Designing a Minibinder for a Parcubacteria Endonuclease

A loop tryptophan, flanked by a tyrosine and an asparagine, was the most distinctive residue of the site on this target, an endonuclease from the Parcubacteria group. The starting design was a minibinder of 77 residues. All structures and binding effects described here were predicted by a model, and none is an experimental finding.

Target sequence, possibly a single domain of the enzyme: MAVIGGKATSPKAARGVSGIRKDIDDETCFYSRWEANIARVFNFERIAWVHQPQRFSLGSHTYTPDFFLPDRGVYVEVKNYWNAYSLERDTKFRALYPNIPLRVISKKEYMKLQSLYAKDIKNWEYINSDWPESV

Starting binder: MTKEEQIAVLEIKREALNAQIEEVVAEMRELLAKKAENPGDKEIQEELDRKQAILDKLNAELDMVIDETYALKYELQ

In silico complex, binder last:
Amino acid sequence: MAVIGGKATSPKAARGVSGIRKDIDDETCFYSRWEANIARVFNFERIAWVHQPQRFSLGSHTYTPDFFLPDRGVYVEVKNYWNAYSLERDTKFRALYPNIPLRVISKKEYMKLQSLYAKDIKNWEYINSDWPESV
Amino acid sequence: MTKEEQIAVLEIKREALNAQIEEVVAEMRELLAKKAENPGDKEIQEELDRKQAILDKLNAELDMVIDETYALKYELQ
Repeated sequence: MAVIGGKATSPKAARGVSGIRKDIDDETCFYSRWEANIARVFNFERIAWVHQPQRFSLGSHTYTPDFFLPDRGVYVEVKNYWNAYSLERDTKFRALYPNIPLRVISKKEYMKLQSLYAKDIKNWEYINSDWPESV
Repeated sequence: MTKEEQIAVLEIKREALNAQIEEVVAEMRELLAKKAENPGDKEIQEELDRKQAILDKLNAELDMVIDETYALKYELQ
């Protein structure tokens, strides 16, 4: 079993989520199970990736996307759900950096990726609102 | 109803919830565009807060539907 930590939606649950997953690489510390699983999809498909590649100024705030894919020239953000804060951040980013491609992997898209890859990726990590662990 | 039929109903509900969430998000994007042109407009912020409450409810319902769906699928394995 490769499950680490708890739910990302609770401070107590989030404490066990972050960490290095040696099956992915030796150095990257992921902040969520979803980020780790997306990196597993990249590795499975042999897509090069950089975790937390670039901090962008949004004026009084900064924003760091979860990944950059150097061979595809695109940043990737893994987003469990939208709220007013994250929507405003996304809107500001796109307005200030209109020529920088940013792909958002929403819950809907994440669930499609899980259905396509989870059974073929040995260390797939399920969370409370996803697939129950195998017995 | 069989577990397979229950799963099918839940998947239809999941798709409907996803569509409702997408609609609320689109409305919030429009409100954020208006906010950028009218900073400090209290009525725009109040409408954003109302949409946020709707979105929170929809996401909670979606999480429940997803959990129930996977619990049934797990029982069928």

The binder met the target with two helices. Helix 1 lay against that tryptophan, Trp82, and a target helix carrying Ala84, Leu87, Glu88 and Asp90. Helix 2 ran along the target's Tyr81 to Asn83 loop and on to Lys107, Met111 and Trp131. Throughout, residues numbered 80 or above belong to the target, and those with lower numbers to the binder. Each trial was built on and compared with the current lead, which was initially the starting design.

Trial 1. Histidine in place of Val25, in helix 1, ranked far lower. The valine had rested against the target's Trp82 and Leu87, a hydrophobic surface suited to its small, nonpolar side chain. Histidine brought a larger, more polar ring, and the variant could not be placed reliably on the target. That left no new contacts to explain the drop, and the change was discarded.

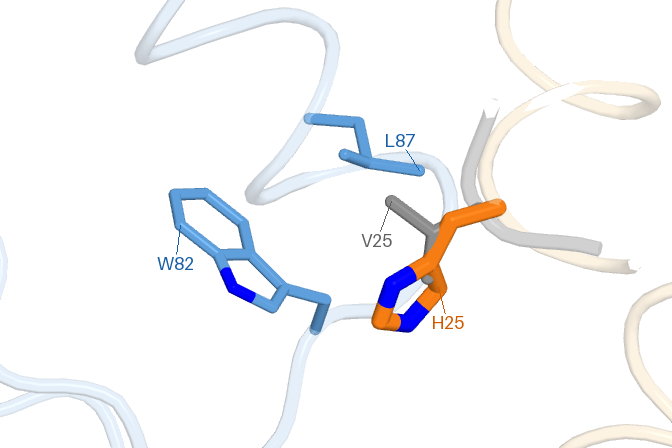
Histidine in place of Val25 near Trp82 and Leu87, with the old side chain gray, the new one orange and target residues blue. The close-ups each come from a single predicted structure, whose polar contacts are dashed; a bond that most other predictions lack is treated as absent in the text.

Trial 2. Valine in place of Ile66 and phenylalanine in place of Asp67, both in helix 2, were together inferior by the score. Ile66 had packed against the target's Lys107 and Met111, while Asp67 had only grazed Asn128 and Ser129. The binding position became uncertain. A shorter side chain may have weakened the packing, or a bulky ring may have suited the polar neighbors poorly. Neither change was kept.

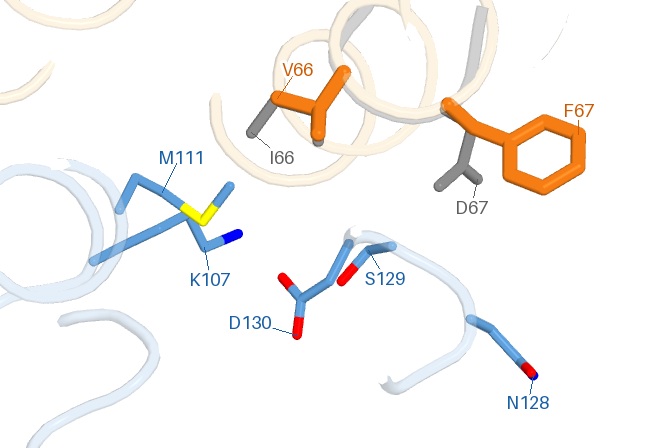
Valine in place of Ile66 and phenylalanine in place of Asp67, overlaid on the earlier pose near the target's Lys107, Met111, Asn128 and Ser129.

Trial 3. With glutamate in place of Lys35 and lysine in place of Ile66, predicted affinity decreased sharply. Lys35, in helix 1, had formed a salt bridge with the target's Glu88, and Ile66 had lain against Lys107. No dependable pose emerged. Each change would have put like charges close together, a plausible cause, although their effects could not be separated. The lead stood.

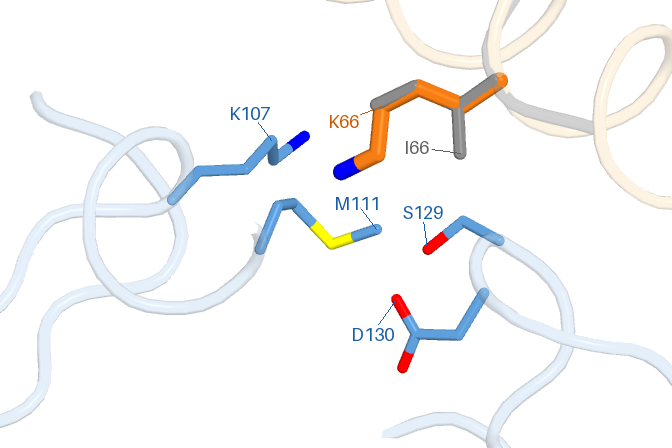
Lysine in place of Ile66, superimposed on the earlier pose beside the target's Lys107 and Met111.

Trial 4. Glutamine in place of Met28, in helix 1, was far inferior by the score. Methionine had covered the target's Ala84 and Leu87, whereas the variant found no convincing position. Glutamine has a similar length but ends in an amide, whose hydrogen-bonding groups these nonpolar side chains probably could not satisfy. Met28 stayed.

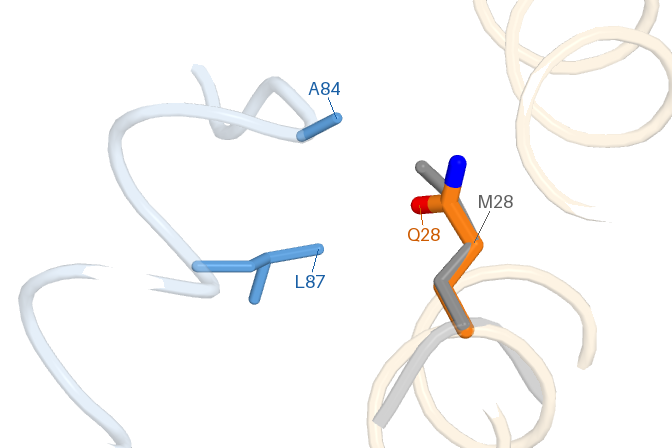
Glutamine in place of Met28, laid onto the earlier pose with the target's Ala84 and Leu87.

Trial 5. Valine in place of Met28, combined with phenylalanine in place of Leu55, ranked much lower. Leu55, in helix 2, had packed against the target's Trp82, and the new complex was too uncertain to interpret. Valine may have been too short to reach Ala84 and Leu87 as methionine had, or phenylalanine may have crowded the loop. Both were dropped.

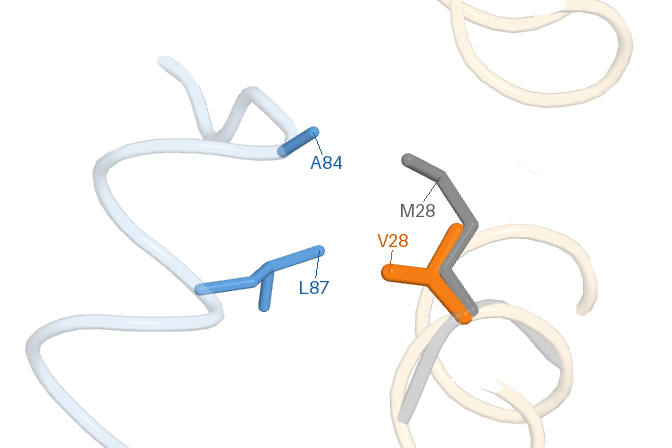
Valine in place of Met28, shown on the earlier pose with the target's Ala84 and Leu87.

Trial 6. Glycine in place of Leu32 and glutamate in place of Asp63 brought a large decrease in predicted affinity. Leu32, in helix 1, had touched the target's Leu87 and Glu88, and Asp63, in helix 2, had paired with Lys107. The variant had no trustworthy pose. Glycine removes a side chain and tends to destabilize helices, so it seemed the likelier cause, but the longer acid was never tested alone. The pair was rejected.

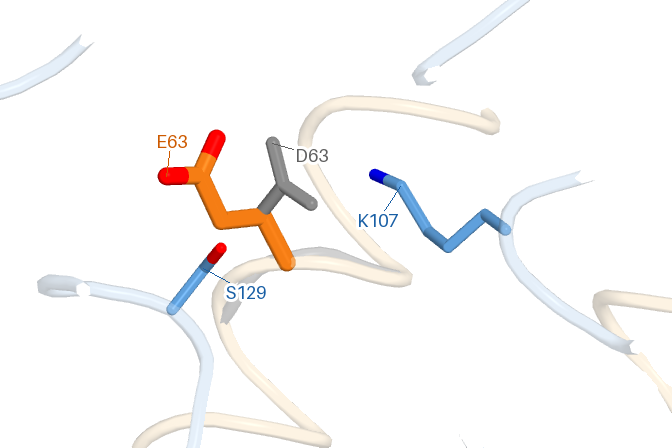
Glutamate in place of Asp63, overlaid on the earlier pose near the target's Lys107 and Ser129.

Trial 7. The design with arginine in place of Lys13 and threonine in place of Asn59 ranked far lower. Lys13, in helix 1, had made no lasting target contact, while Asn59, in helix 2, had rested on the target's Tyr81. The model could not settle on a complex. Suspicion fell on threonine, which altered the side chain's shape at a contact, though this was only an inference. The lead was unchanged.

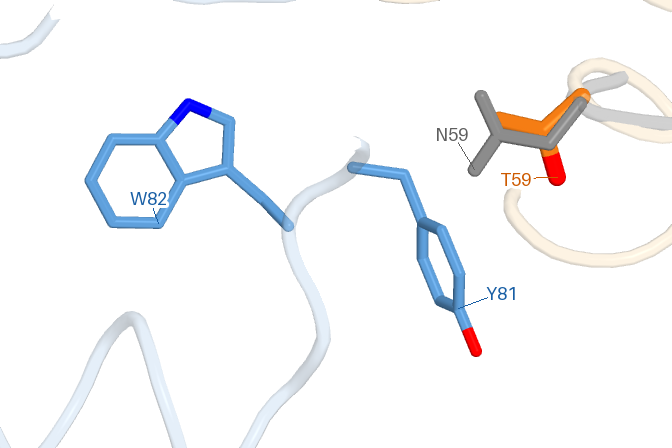
Threonine in place of Asn59, placed on the earlier pose beside the target's Tyr81 and Trp82.

Trial 8. Methionine in place of Asn59, together with methionine in place of Lys73, was markedly inferior by the score. Lys73, late in helix 2, had no regular partner on the target, and the variant's position was again unreliable. Two different replacements of Asn59 had now accompanied large losses, suggesting that its compact amide suited the space beside the target's Tyr81. Neither methionine was retained.

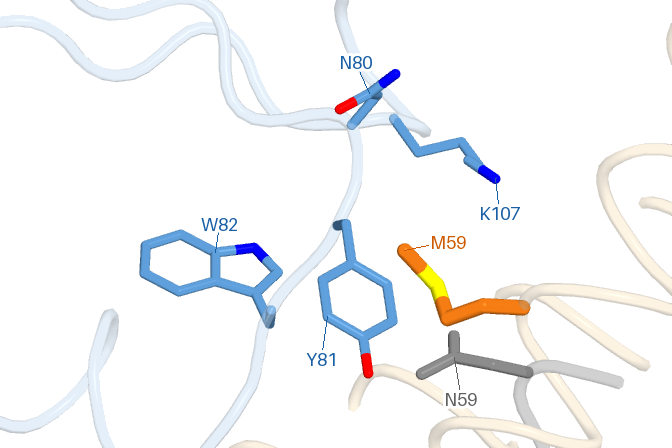
Methionine in place of Asn59, with the target's Tyr81, Trp82 and Lys107.

Trial 9. Asparagine in place of Leu55 increased predicted affinity. Leucine had simply packed against the target's Trp82, but asparagine formed a hydrogen bond to that residue's backbone. Loops often leave backbone groups available, and a short amide probably exploited this. Elsewhere, the binder's Met28 took up contact with Asn83 as Gln52 lost its packing there, Leu48 reached Ala84, and Asn59 gained a hydrogen bond to Lys107. This variant became the current lead.

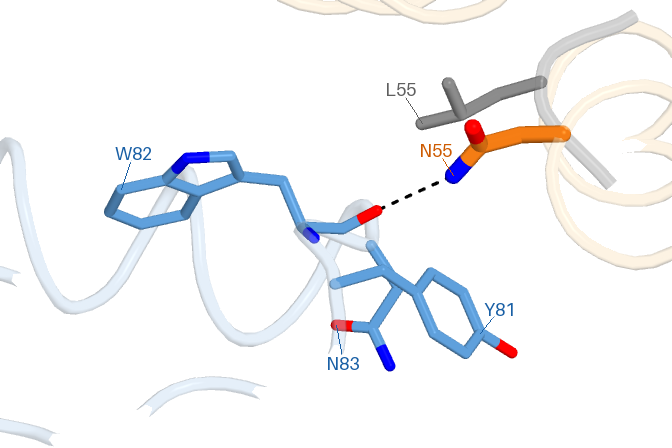
Asparagine in place of Leu55, beside the target's Tyr81, Trp82 and Asn83.

Trial 10. Arginine in place of Lys35 was superior by the score. In the current lead the lysine no longer held a steady contact, and arginine restored the salt bridge to the target's Glu88. Its longer reach and broad guanidinium group likely made the carboxylate easier to engage. The binder's Asn55 also came to rest against Tyr81. Arg35 was carried forward.

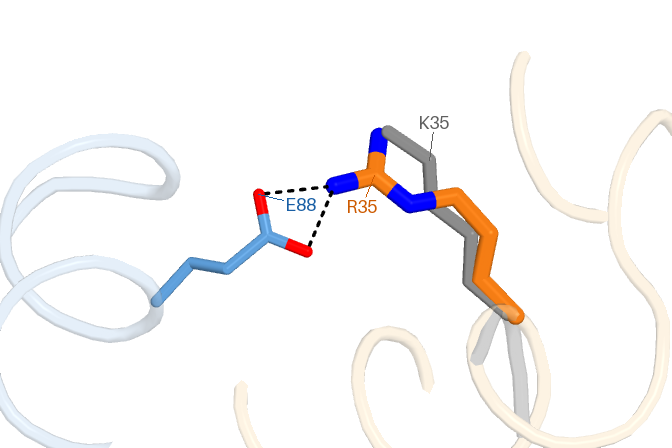
Arginine in place of Lys35, with the target's Glu88.

Trial 11. Isoleucine in place of Asp67 and leucine in place of Tyr74, both in helix 2, ranked much lower. In this lead, Asp67 had packed against the target's Ile127 and Asn128 and formed hydrogen bonds to the backbone of Asn128 and Ser129. Isoleucine, whose side chain cannot form such bonds, merely brushed Asn128. Leucine lost the tyrosine's contact with Tyr126, the binder shifted, and its Tyr70 left Gln114. Both changes were set aside.

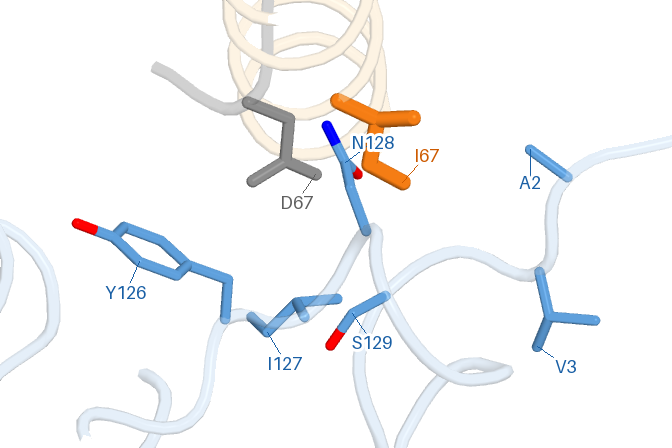
Isoleucine in place of Asp67, near the target's Tyr126, Ile127, Asn128 and Ser129.

Trial 12. Arginine in place of Tyr74 left predicted affinity about the same. The packing against the target's Tyr126 disappeared, and arginine found no steady partner. That contact therefore seemed dispensable, which pointed toward the loss of Asp67 as the likelier problem in the previous trial. The lead kept Tyr74.

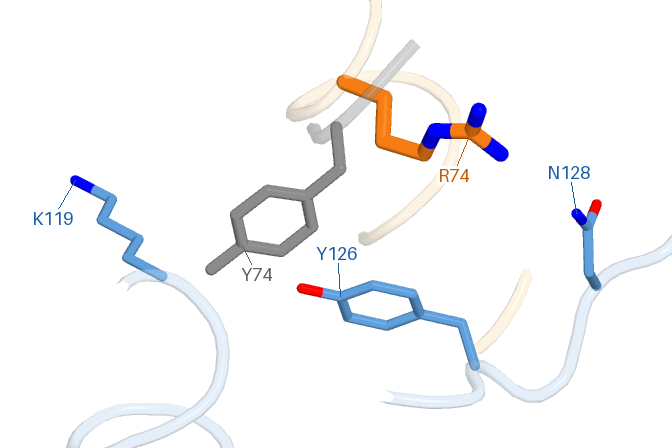
Arginine in place of Tyr74, near the target's Lys119, Tyr126 and Asn128.

Trial 13. Threonine in place of Asp63 ranked lower. The salt bridge with the target's Lys107 became a hydrogen bond, and the binder's Asp67 lost its bond to the Asn128 backbone. A neutral hydroxyl was presumably a weaker partner for the lysine than a carboxylate had been. Asp63 remained.

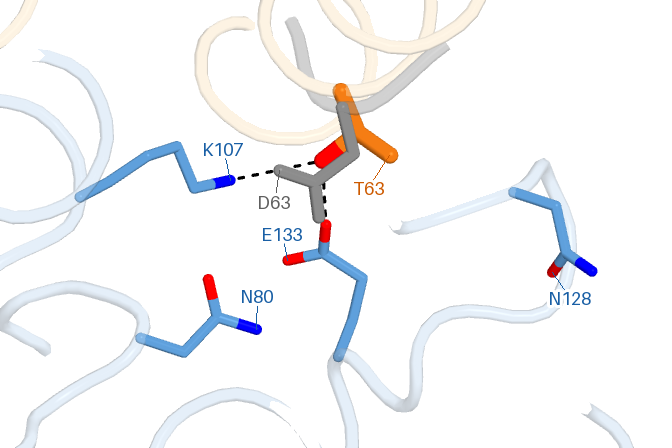
Threonine in place of Asp63, with the target's Lys107, Asn128 and Glu133.

Trial 14. Valine in place of Asn59 decreased predicted affinity greatly. The asparagine had both packed on the target's Tyr81 and formed a hydrogen bond with Lys107, whereas the variant lacked a credible pose. This change isolated the position and agreed with the threonine and methionine trials. The amide's shape and polarity together appeared to matter, and Asn59 was kept.

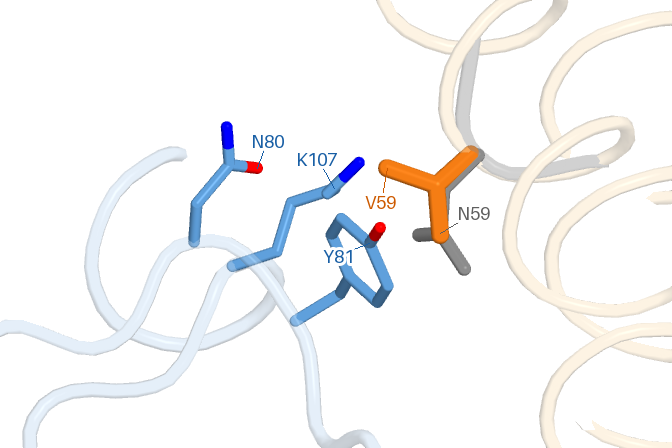
Valine in place of Asn59, superimposed on the earlier pose near the target's Tyr81 and Lys107.

Trial 15. Phenylalanine in place of Leu48, in helix 2, proved far inferior by the score. The ring touched the target's Ala84 as leucine had, but the binder moved. Its Val25 lost Leu87, and Met28 lost Asn83 and Ala84, although Arg29 gained a salt bridge with Asp90. The larger side chain probably pried helix 1 away from its packing partners. The lead retained leucine.

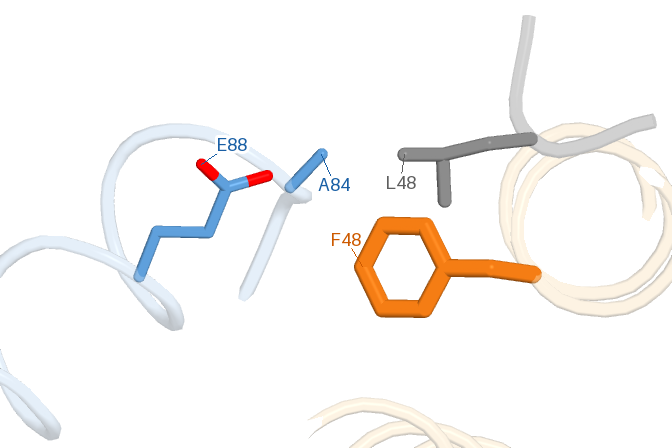
Phenylalanine in place of Leu48, beside the target's Ala84 and Glu88.

Trial 16. Lysine in place of Leu32 ranked far lower. Leucine had packed against the target's Leu87, and with lysine no reliable complex was predicted. Although Glu88 lay nearby, a positive charge apparently could not substitute for hydrophobic packing, a reading that also fitted the earlier glycine variant. Leu32 stayed.

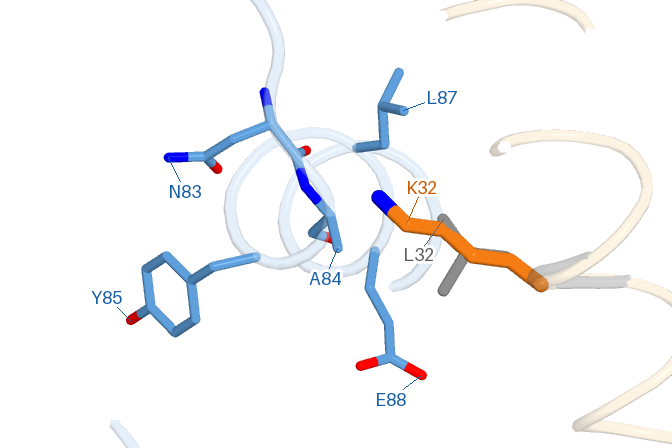
Lysine in place of Leu32, laid onto the earlier pose near the target's Ala84, Leu87 and Glu88.

Trial 17. With tyrosine in place of Asn18 and leucine in place of Tyr70, predicted affinity increased. Asn18, in helix 1, had lacked a steady contact in this lead, while the new ring packed against the target's Lys108, whose hydrocarbon stem can suit an aromatic face. In helix 2, Tyr70 had touched Met111, Gln114 and Tyr126, but leucine only skimmed Gln114. The binder also lost the Glu22 salt bridge to Lys108, the Asp67 bond to the Asn128 backbone and the Tyr74 contact with Tyr126. The contacts did not fully explain the gain, and neither change was isolated. Both entered the current lead.

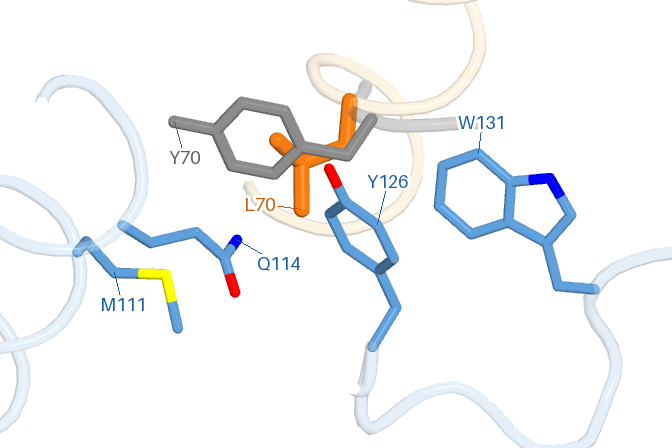
Leucine in place of Tyr70, with the target's Met111, Gln114, Tyr126 and Trp131.

Trial 18. Histidine in place of Val25 and isoleucine in place of Leu31, both in helix 1, ranked higher. Histidine packed on the target's Trp82 and Leu87 as valine had, and neither residue at position 31 held a target contact. The binder's Glu15 gained a salt bridge with Lys108 and Gln52 a hydrogen bond to Tyr81, while Met28 left Asn83 and Asn59 lost its bond to Lys107. The same histidine had ranked far lower in the starting design, so its effect apparently depended on Ile31, the intervening changes, or both. The pair was adopted.

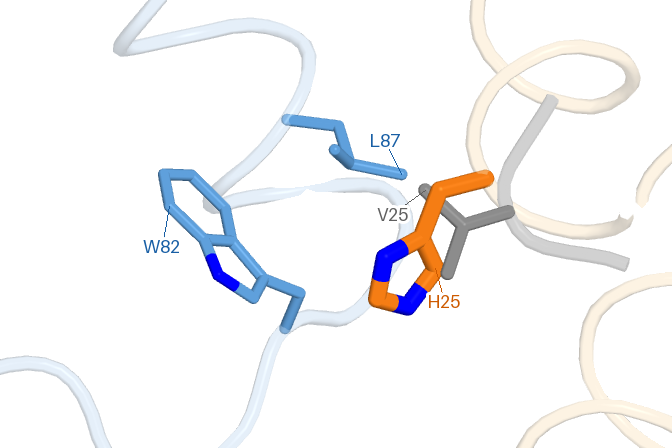
Histidine in place of Val25, beside the target's Trp82 and Leu87.

That design was the best overall, ranking far higher than the start, with a confidently predicted interface. It carried Tyr18, His25, Ile31, Arg35, Asn55 and Leu70.

Final binder: MTKEEQIAVLEIKREALYAQIEEVHAEMREILAKRAENPGDKEIQEELDRKQAINDKLNAELDMVIDETLALKYELQ

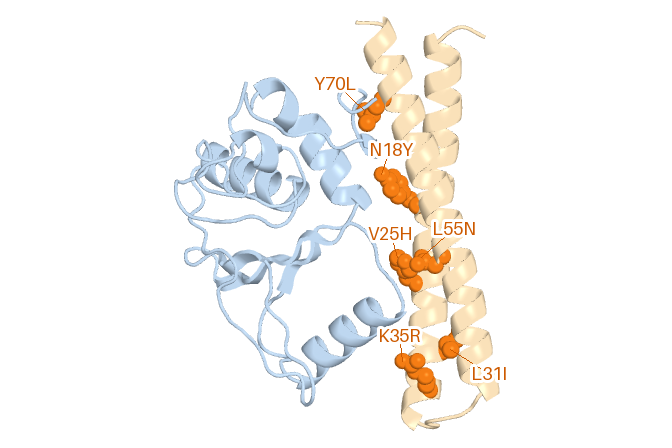
The whole final complex, with the target pale blue, the binder pale orange and side chains that differ from the start as orange spheres.

The predictions favored a closely fitted hydrophobic center, with binder Met28, Leu32 and Leu48 covering the target's Ala84 and Leu87. Along the target's Tyr81 to Asn83 loop they favored amides: Asn55 bonded to the Trp82 backbone, and Asn59 rested against Tyr81, which also made hydrogen bonds with Gln52 and Asp56. Complementary charges surrounded this center, pairing binder Arg35 with Glu88, Arg29 with Asp90, Asp63 with Lys107 and Glu15 with Lys108. The best design added packing from Tyr18 on Lys108 and from Leu62 and Ile66 around Lys107 and Met111, while position 74 seemed more tolerant.

The predictions disfavored polar or charged replacements at binder positions 28 and 32, a bulky ring at 48, and the loss of the amide at 59 or the acid at 63. Variants that set like charges together or put hydrophobic residues at 67 also ranked lower, though only in paired changes. At position 25, against Trp82 and Leu87, they supported histidine only in the later sequence, so its fit had to be judged with the rest of the binder.